Designing a minibinder against a Streptomyces DUF5959 family protein

The target was a DUF5959 family protein from Streptomyces, possibly a single domain of it. Its binding site was strongly acidic, with exposed helices and loops offering carboxylates alongside a few hydrophobic side chains.

Target sequence: MELVRFEGAGSSVVVRVTGWEGEWFDGEIVVRSGFVEGRVRVGGSREDLEEWGALLDVLEDEEAYEDDDGEVFVGDWPREGRTAYLRVAAEDPLVVEVRDAPGTGICVRVPFALGEEWVSEARERWEAVRGPLSVVGSTLG

Starting minibinder, 79 residues: SFLDRVRELGVEPNFILPRKKNAILVARHPYKPGVVLTIKRLKSEEGTTYKVSAVDSDEIYTSKSEDDFIKILDEVINQ

Folding the sequences together gives this model.
């Protein structure tokens, strides 16, 4: 199940949730951009999932993109899995870094020129992951 | 600073936009697991506005005074 998808100009950064154990999700980050292709394990908590929703709210807010002193919003996600993670920088164009700090130490930076619908599409994916978690894939007697 | 005062309440921001004009903070609720707060300080020609909201609520708490806002934030996290 895709939780995060950045896509454009032949590049993509995707976070897929592959499983849940209690309040912890497990998944992978898949990057494809130019000569770079890779995947790394990602995991996080229910609280990390809620923080992604809050990040989307910030990215939807025009105040986050104010340009009067050259600073940009930067957020790292997820934080609790001690796995690879994304660093999202609200530059123009937006930059997503895939950072494998606990593993290889490799960092891949990918710029994206996102469409106007990107945040709403991202929120739909987020809701799809969080909404039916208790019953999705469950075996009921 | 505004950020220091927020942290003194036990709120530790995870995502920060610490601009001179605007500050936007995202932080986990210090006492309620799974609750995330968005805290904003927005400056305009009309003055400064402070806002806090939580992901599990449709209420937005607003103030025009930093001192009043810190009291509001303290109340919000101790509900």
């Amino acid at each position: 199940m895709e939780l995060v998808r950045f896509e454009g100009a032949g590049s993509s950064v995707v976070v897929r949730v592959t499983g849940w154990e209690g309040e912890w999700f497990d998944g992978e980050i898949v990057v494809r951009s130019g000569f770079v292709e890779g995947r790394v394990r990602v995991g996080g908590s229910r609280e990390d999932l809620e923080e992604w929703g809050a990040l989307l709210d910030v990215l939807e807010d025009e105040e986050a993109y104010e340009d009067d002193d050259g600073e940009v919003f930067v957020g790292d996600w997820p934080r609790e899995g001690r796995t690879a993670y994304l660093r999202v920088a609200a530059e123009d164009p937006l930059v997503v870094e895939v950072r494998d700090a606990p593993g290889t130490g490799i960092c891949v930076r990918v710029p994206f020129a996102l469409g106007e619908e990107w945040v709403s599409e991202a929120r739909e994916r987020w809701e799809a992951v969080r909404g039916p978690l208790s019953v999705v894939g469950s075996t009921l007697g | 600073s505004f950020l220091d005062r927020v942290r003194e309440l036990g709120v530790e921001p995870n995502f920060i936009l610490p601009r001179k004009k605007n500050a936007i903070l995202v932080a986990r609720h210090p006492y309620k697991p799974g609750v995330v707060l968005t805290i904003k300080r927005l400056k305009s020609e009309e003055g400064t506005t402070y806002k806090v909201s939580a992901v599990d609520s449709d209420e937005i708490y607003t103030s025009k005074s930093e001192d009043d806002f810190i009291k509001i934030l303290d109340e919000v996290i101790n509900q």

All structures and outcomes here came from computational prediction, and no affinity was measured. Mutations always refer to the binder.

The first design, L17V/N22R, had weaker predicted binding than the start. The binder's loop residue Leu17 had rested against target Phe73, while Asn22, in the first strand, only grazed target Glu63. The mutant could not be placed reliably on the target, so its new contacts were unknown. Valine's shorter reach may have mattered, but either mutation could have been responsible.

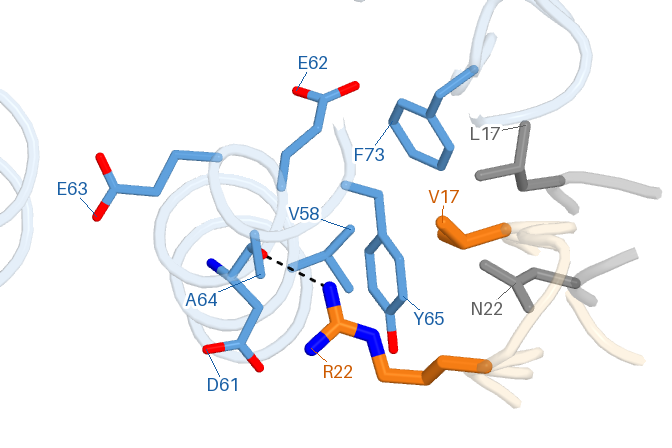
L17V/N22R near target Glu63 and Phe73, with old side chains in gray, new ones in orange and target residues in blue. In every panel, a dashed line is a polar contact in that particular model; some don't hold up in repeat predictions, and the text doesn't count them.

With R28I/L42N, predicted affinity decreased. Arg28, in the binder's first strand, had formed salt bridges with target Glu47, Asp48, Glu51 and Glu80, and Leu42, in the second strand, had leaned on target Glu63. No dependable complex emerged. Isoleucine cannot pair with carboxylates, which offered a plausible explanation.

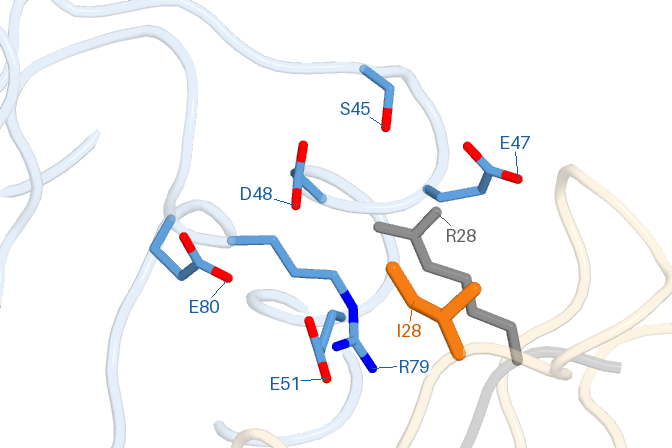
R28I with target Glu47, Asp48, Glu51 and Glu80.

K21N/N22D/V26N weakened predicted binding and left the binder's position uncertain. Its loop residue Lys21 had made no lasting contact, but Val26, in the first strand, had packed against target Ala54. Making that contact polar may have hurt, as may shifting the binder's charge toward negative beside an acidic surface.

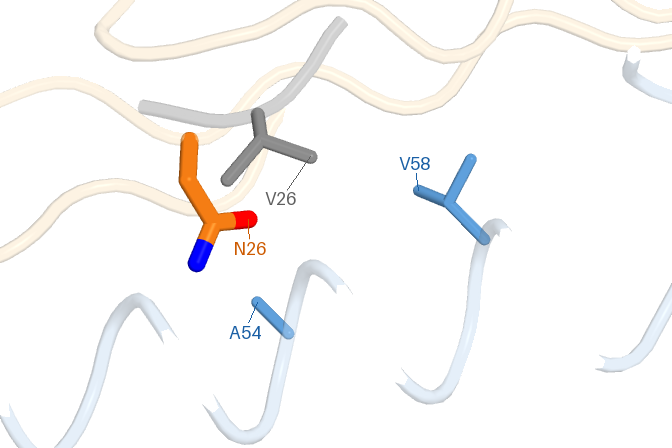
V26N with target Ala54 and Val58.

For K21Q/N22D/V36A, predicted affinity fell, again without a trustworthy structure. Binder Val36, in the second strand, had lain against target Glu50 and Glu51, and alanine would cover less of them. The charge shift of the previous design also recurred, so the effects could not be separated.

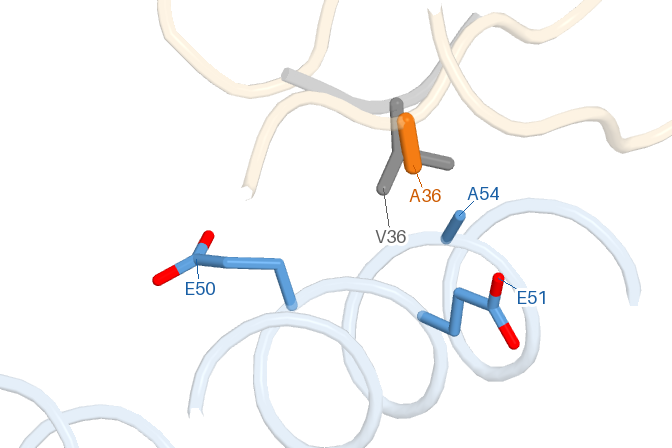
V36A with target Glu50, Glu51 and Ala54.

F15V/I16K/D56G, all in loops, strengthened predicted binding and became the best design so far. Binder Phe15 had packed against target Glu51, Leu55, Phe73, Gly75 and Trp77, whereas Val15 held no consistent contact. Ile16 had only brushed the target, but Lys16 formed salt bridges with target Asp76 and Glu80. Position 56 made no stable contact before or after. The binder also shifted, pairing its Lys20 with target Asp69 and its Arg19 with target Val72, while its Asn14 lost a hydrogen bond to target Arg79. Better charge matching may have outweighed the lost aromatic packing.

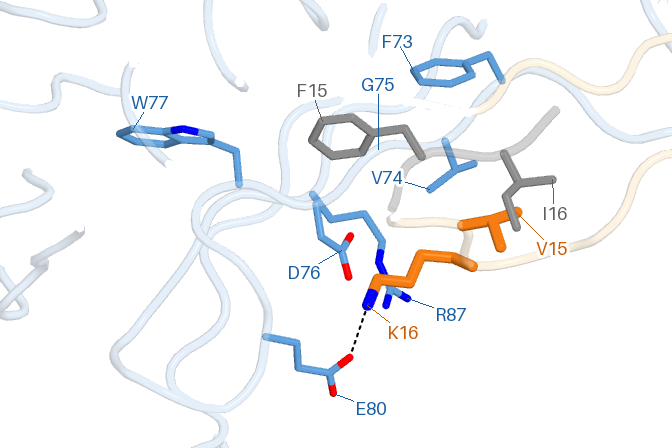
F15V/I16K with target Phe73, Asp76, Trp77 and Glu80.

Predicted binding was much weaker with K20R/P33K/L42T. Binder Lys20 had made that salt bridge and a backbone hydrogen bond to target Asp68, the loop residue Pro33 had skimmed target Glu47, and Leu42 had still met target Glu63. The mutant's placement was unresolved. Arginine retained the charge, so altered loop shape or lost leucine packing were possible causes.

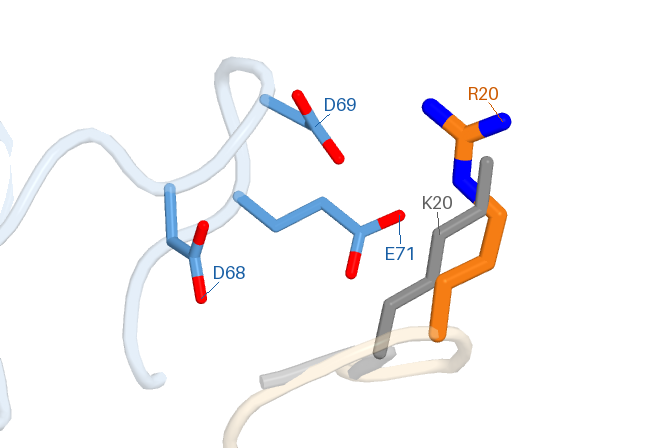
K20R with target Asp68, Asp69 and Glu71.

K21M/P33F sharply decreased predicted affinity, and no credible arrangement was found. Since the shift, binder Lys21 had packed against target Asp68 and hydrogen-bonded to it through the backbone. Methionine removed a positive charge there, while replacing proline may have loosened the other loop.

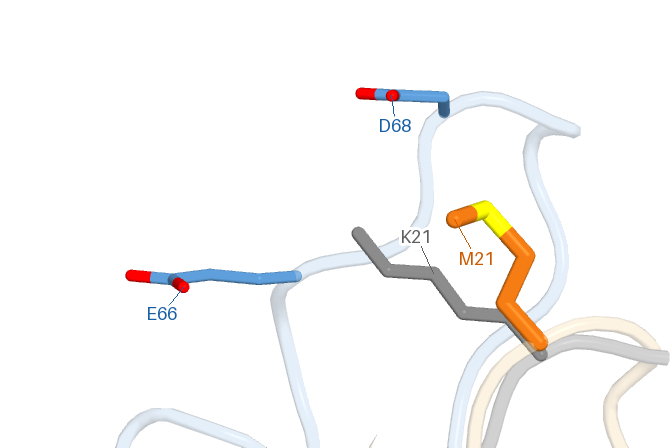
K21M with target Glu66 and Asp68.

N14E/R28L also made predicted binding far weaker. The binder's loop residue Asn14 had hydrogen-bonded to the backbone of target Asp76, and Arg28 had bridged to target Asp48 and Glu51. No reliable complex remained to inspect. Leucine relieved Arg28's proximity to the positive target residues Arg79 and Arg82, but losing the salt bridges and adding an acid probably cost more.

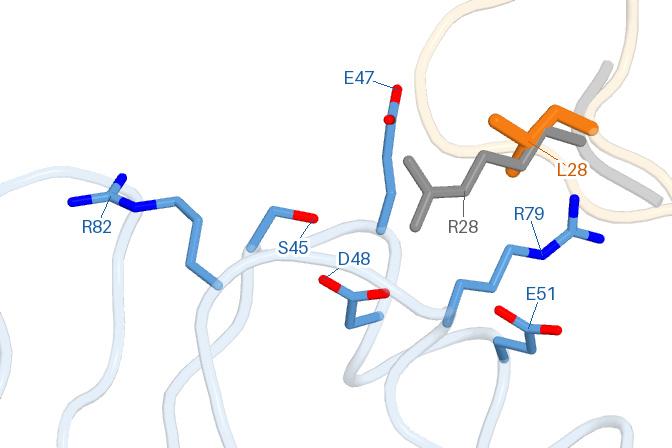
R28L with target Asp48, Glu51, Arg79 and Arg82.

A large drop in predicted affinity followed N14I/N22I, and the docking became uncertain. Both binder asparagines had been making hydrogen bonds, Asn14 to the backbone of target Asp76 and Asn22 to target Glu66. An isoleucine side chain cannot form such bonds, a likely part of the loss.

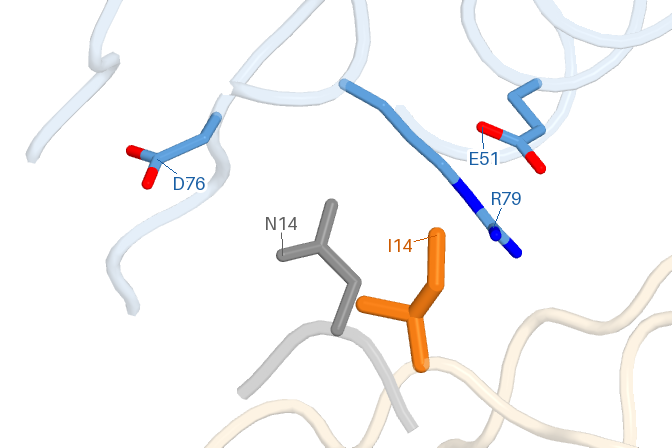
N14I with target Glu51, Asp76 and Arg79.

R28A/L42I greatly weakened predicted binding, with no convincing placement. Alanine lacked both the reach and the charge that binder Arg28 had brought to target Asp48 and Glu51. That seemed more disruptive than swapping leucine for its isomer beside target Glu63, although neither was tested alone.

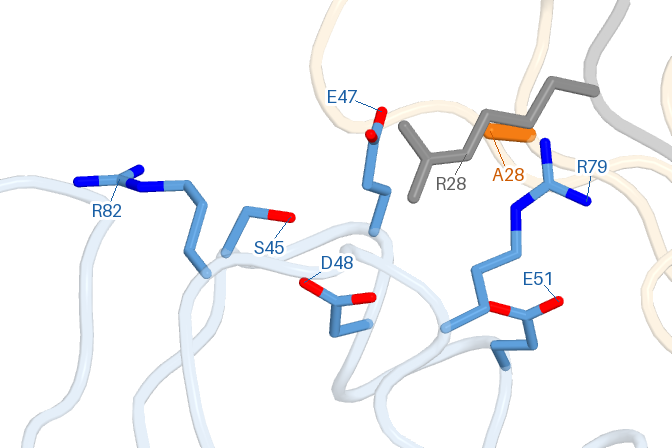
R28A with target Glu47, Asp48 and Glu51.

R19Q/V55F increased predicted affinity greatly and was carried forward as the best design so far. In one binder loop, Arg19 had made a salt bridge with target Asp68 and a hydrogen bond to the backbone of target Glu66, whereas Gln19 made only glancing contacts. In another, Val55 had touched target Ala54 and Trp126, and Phe55 extended this packing to Gly53 and Asp57. The broader cover of the ring was the likelier source of the gain, which came despite binder Lys16 losing its salt bridge to target Glu80.

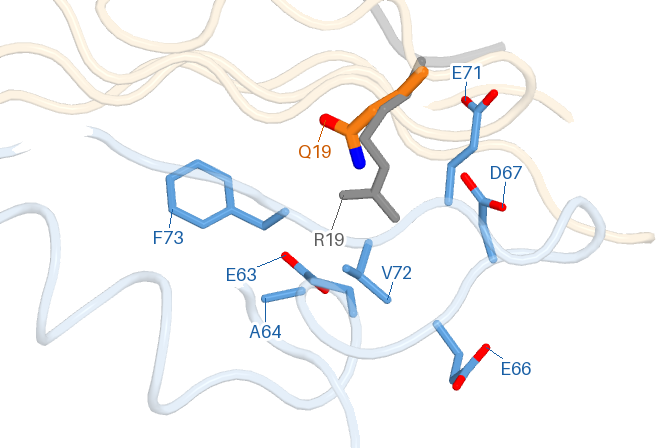
R19Q with target Glu66, Asp67, Glu71, Val72 and Phe73.

With V15I/L17M/P18E, predicted binding was weaker. Binder Ile15 and Met17 both packed against target Phe73, where their predecessors had hardly reached the target, and Glu18 lost the faint contact of Pro18 with target Glu71. Elsewhere, hydrogen bonds from binder Glu12 to target Arg79 and from binder Asn14 to target Asp76 disappeared. Trading a rigid proline for an acid may have unsettled the loop enough to outweigh the extra packing.

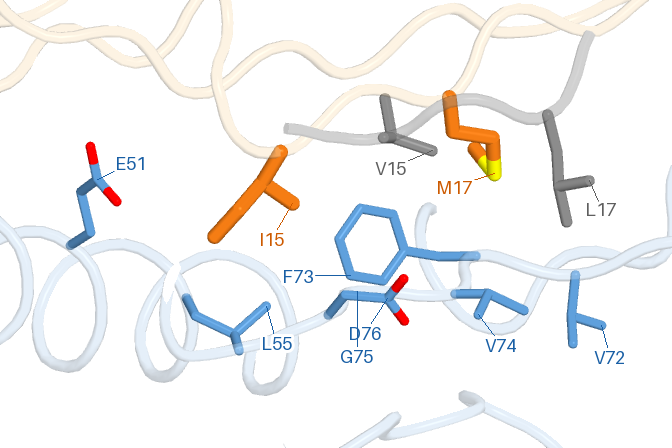
V15I/L17M with target Leu55, Phe73 and Val74.

Predicted affinity fell steeply for L17D/R28Y/L42N, which had no well-defined binding position. Binder Leu17 had only just reached target Val74, Arg28 had paired with the acidic cluster around target Glu51, and Leu42 had packed on target Glu63. Tyrosine offered bulk without charge, and aspartate probably added repulsion.

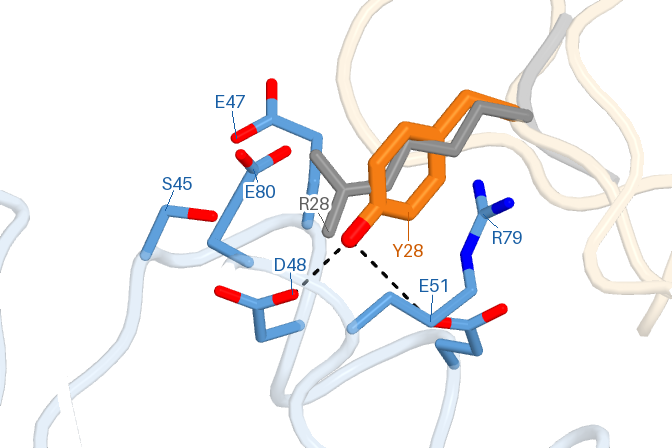
R28Y with target Glu47, Asp48, Glu51 and Glu80.

N14D/K20N/K21G gave much weaker predicted binding and no dependable structure. Binder Asn14 had hydrogen-bonded to target Glu51 and the Asp76 backbone, and the two lysines had lain by the acidic loop around target Asp67. Aspartate resembles asparagine in shape but cannot donate those bonds, and all three mutations made the binder more negative.

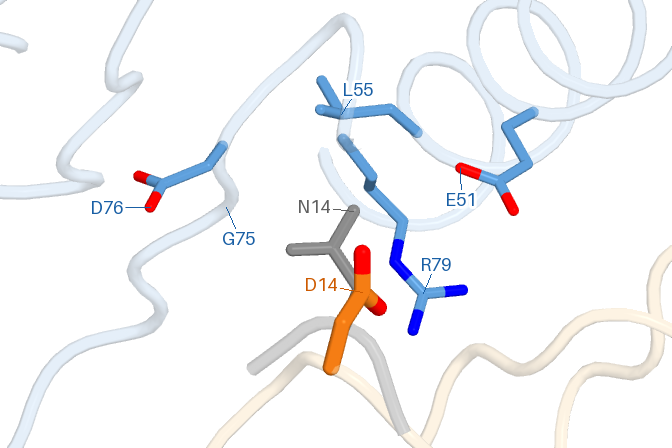
N14D with target Glu51, Asp76 and Arg79.

I24V/G34Y/V36K lowered predicted affinity substantially, leaving the complex unresolved. Ile24, in the binder's first strand, had nestled among target Val58, Glu63, Ala64 and Phe73. The loop residue Gly34 had made a backbone hydrogen bond to target Glu47, and Val36 had covered target Glu50 and Glu51. Lost packing or crowding by tyrosine could explain the result, which lysine's complementary charge did not prevent.

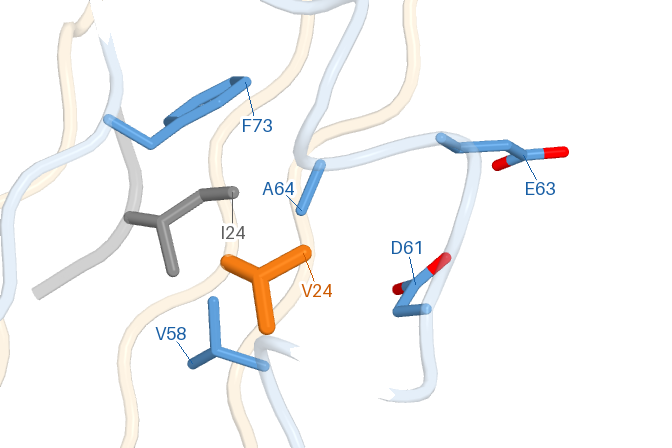
I24V with target Val58, Glu63, Ala64 and Phe73.

Predicted binding was far weaker for N14E/V15Y, and its geometry was unreliable. Glutamate replaced the binder's hydrogen-bond donor beside target Glu51 with a like charge. Val15 had merely grazed target Phe73 and Val74, so tyrosine may also have been too bulky for the shifted loop.

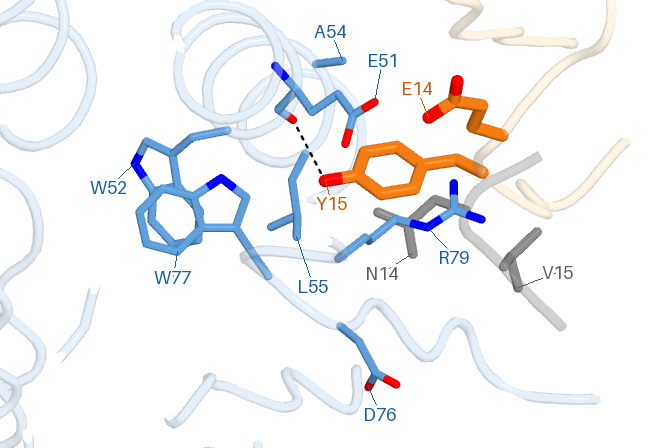
N14E/V15Y with target Glu51, Leu55, Asp76 and Trp77.

E12M/Q19R increased predicted affinity and was kept. In the binder's loop, Met12 preserved Glu12's backbone hydrogen bond to target Arg79 while removing a negative charge. Where Gln19 had been loosely engaged, the restored Arg19 hydrogen-bonded to the backbones of target Glu63, Ala64, Tyr65 and Glu71, formed a salt bridge with Asp67, and packed against Glu71, Val72 and Phe73. This network suggested that the earlier gain had come despite R19Q, though neither position was changed alone.

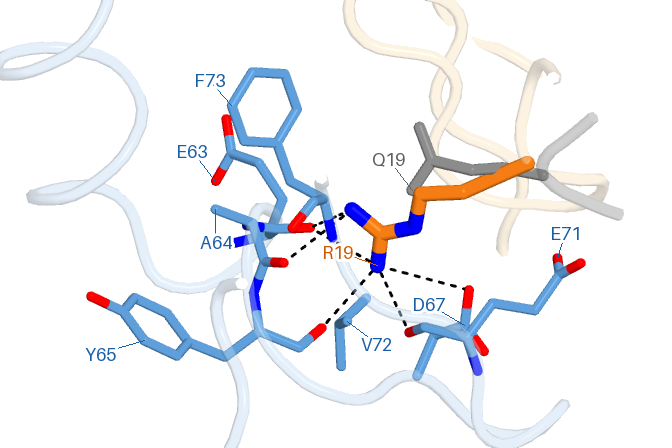
Q19R with target Glu63, Ala64, Tyr65, Asp67, Glu71 and Phe73.

That design was the best overall, with far stronger predicted binding than the start and a confidently modelled interface. It carried E12M/F15V/I16K/V55F/D56G.

Final sequence: SFLDRVRELGVMPNVKLPRKKNAILVARHPYKPGVVLTIKRLKSEEGTTYKVSAFGSDEIYTSKSEDDFIKILDEVINQ

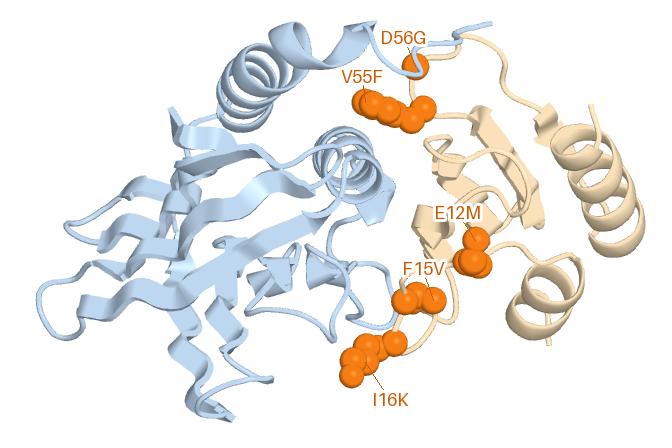
The final complex, with the target in pale blue, the binder in pale orange and side chains that differ from the start as orange spheres.

The predictions favored a binder that combined positive charges with well-fitted packing, although every mutation came in a group and individual roles remain inferences. On the binder, they favored arginine at 28 facing target Glu47, Asp48 and Glu51, arginine at 19 reaching into the loop around target Asp67, and a neutral hydrogen-bond donor at 14. Binder Lys40, never varied, paired with target Asp61 and Glu63, while Lys16 ended near target Arg87 without its earlier salt bridges.

For packing, the predictions favored binder Phe55 against target Ala54 and Trp126, Ile24 against target Val58 and Phe73, and aliphatic side chains at binder positions 26, 36 and 42. They disfavored designs that added acids near the site, replaced binder Arg28 or Asn14, removed the binder's lysines at 20 and 21, or altered its Pro33 or Gly34.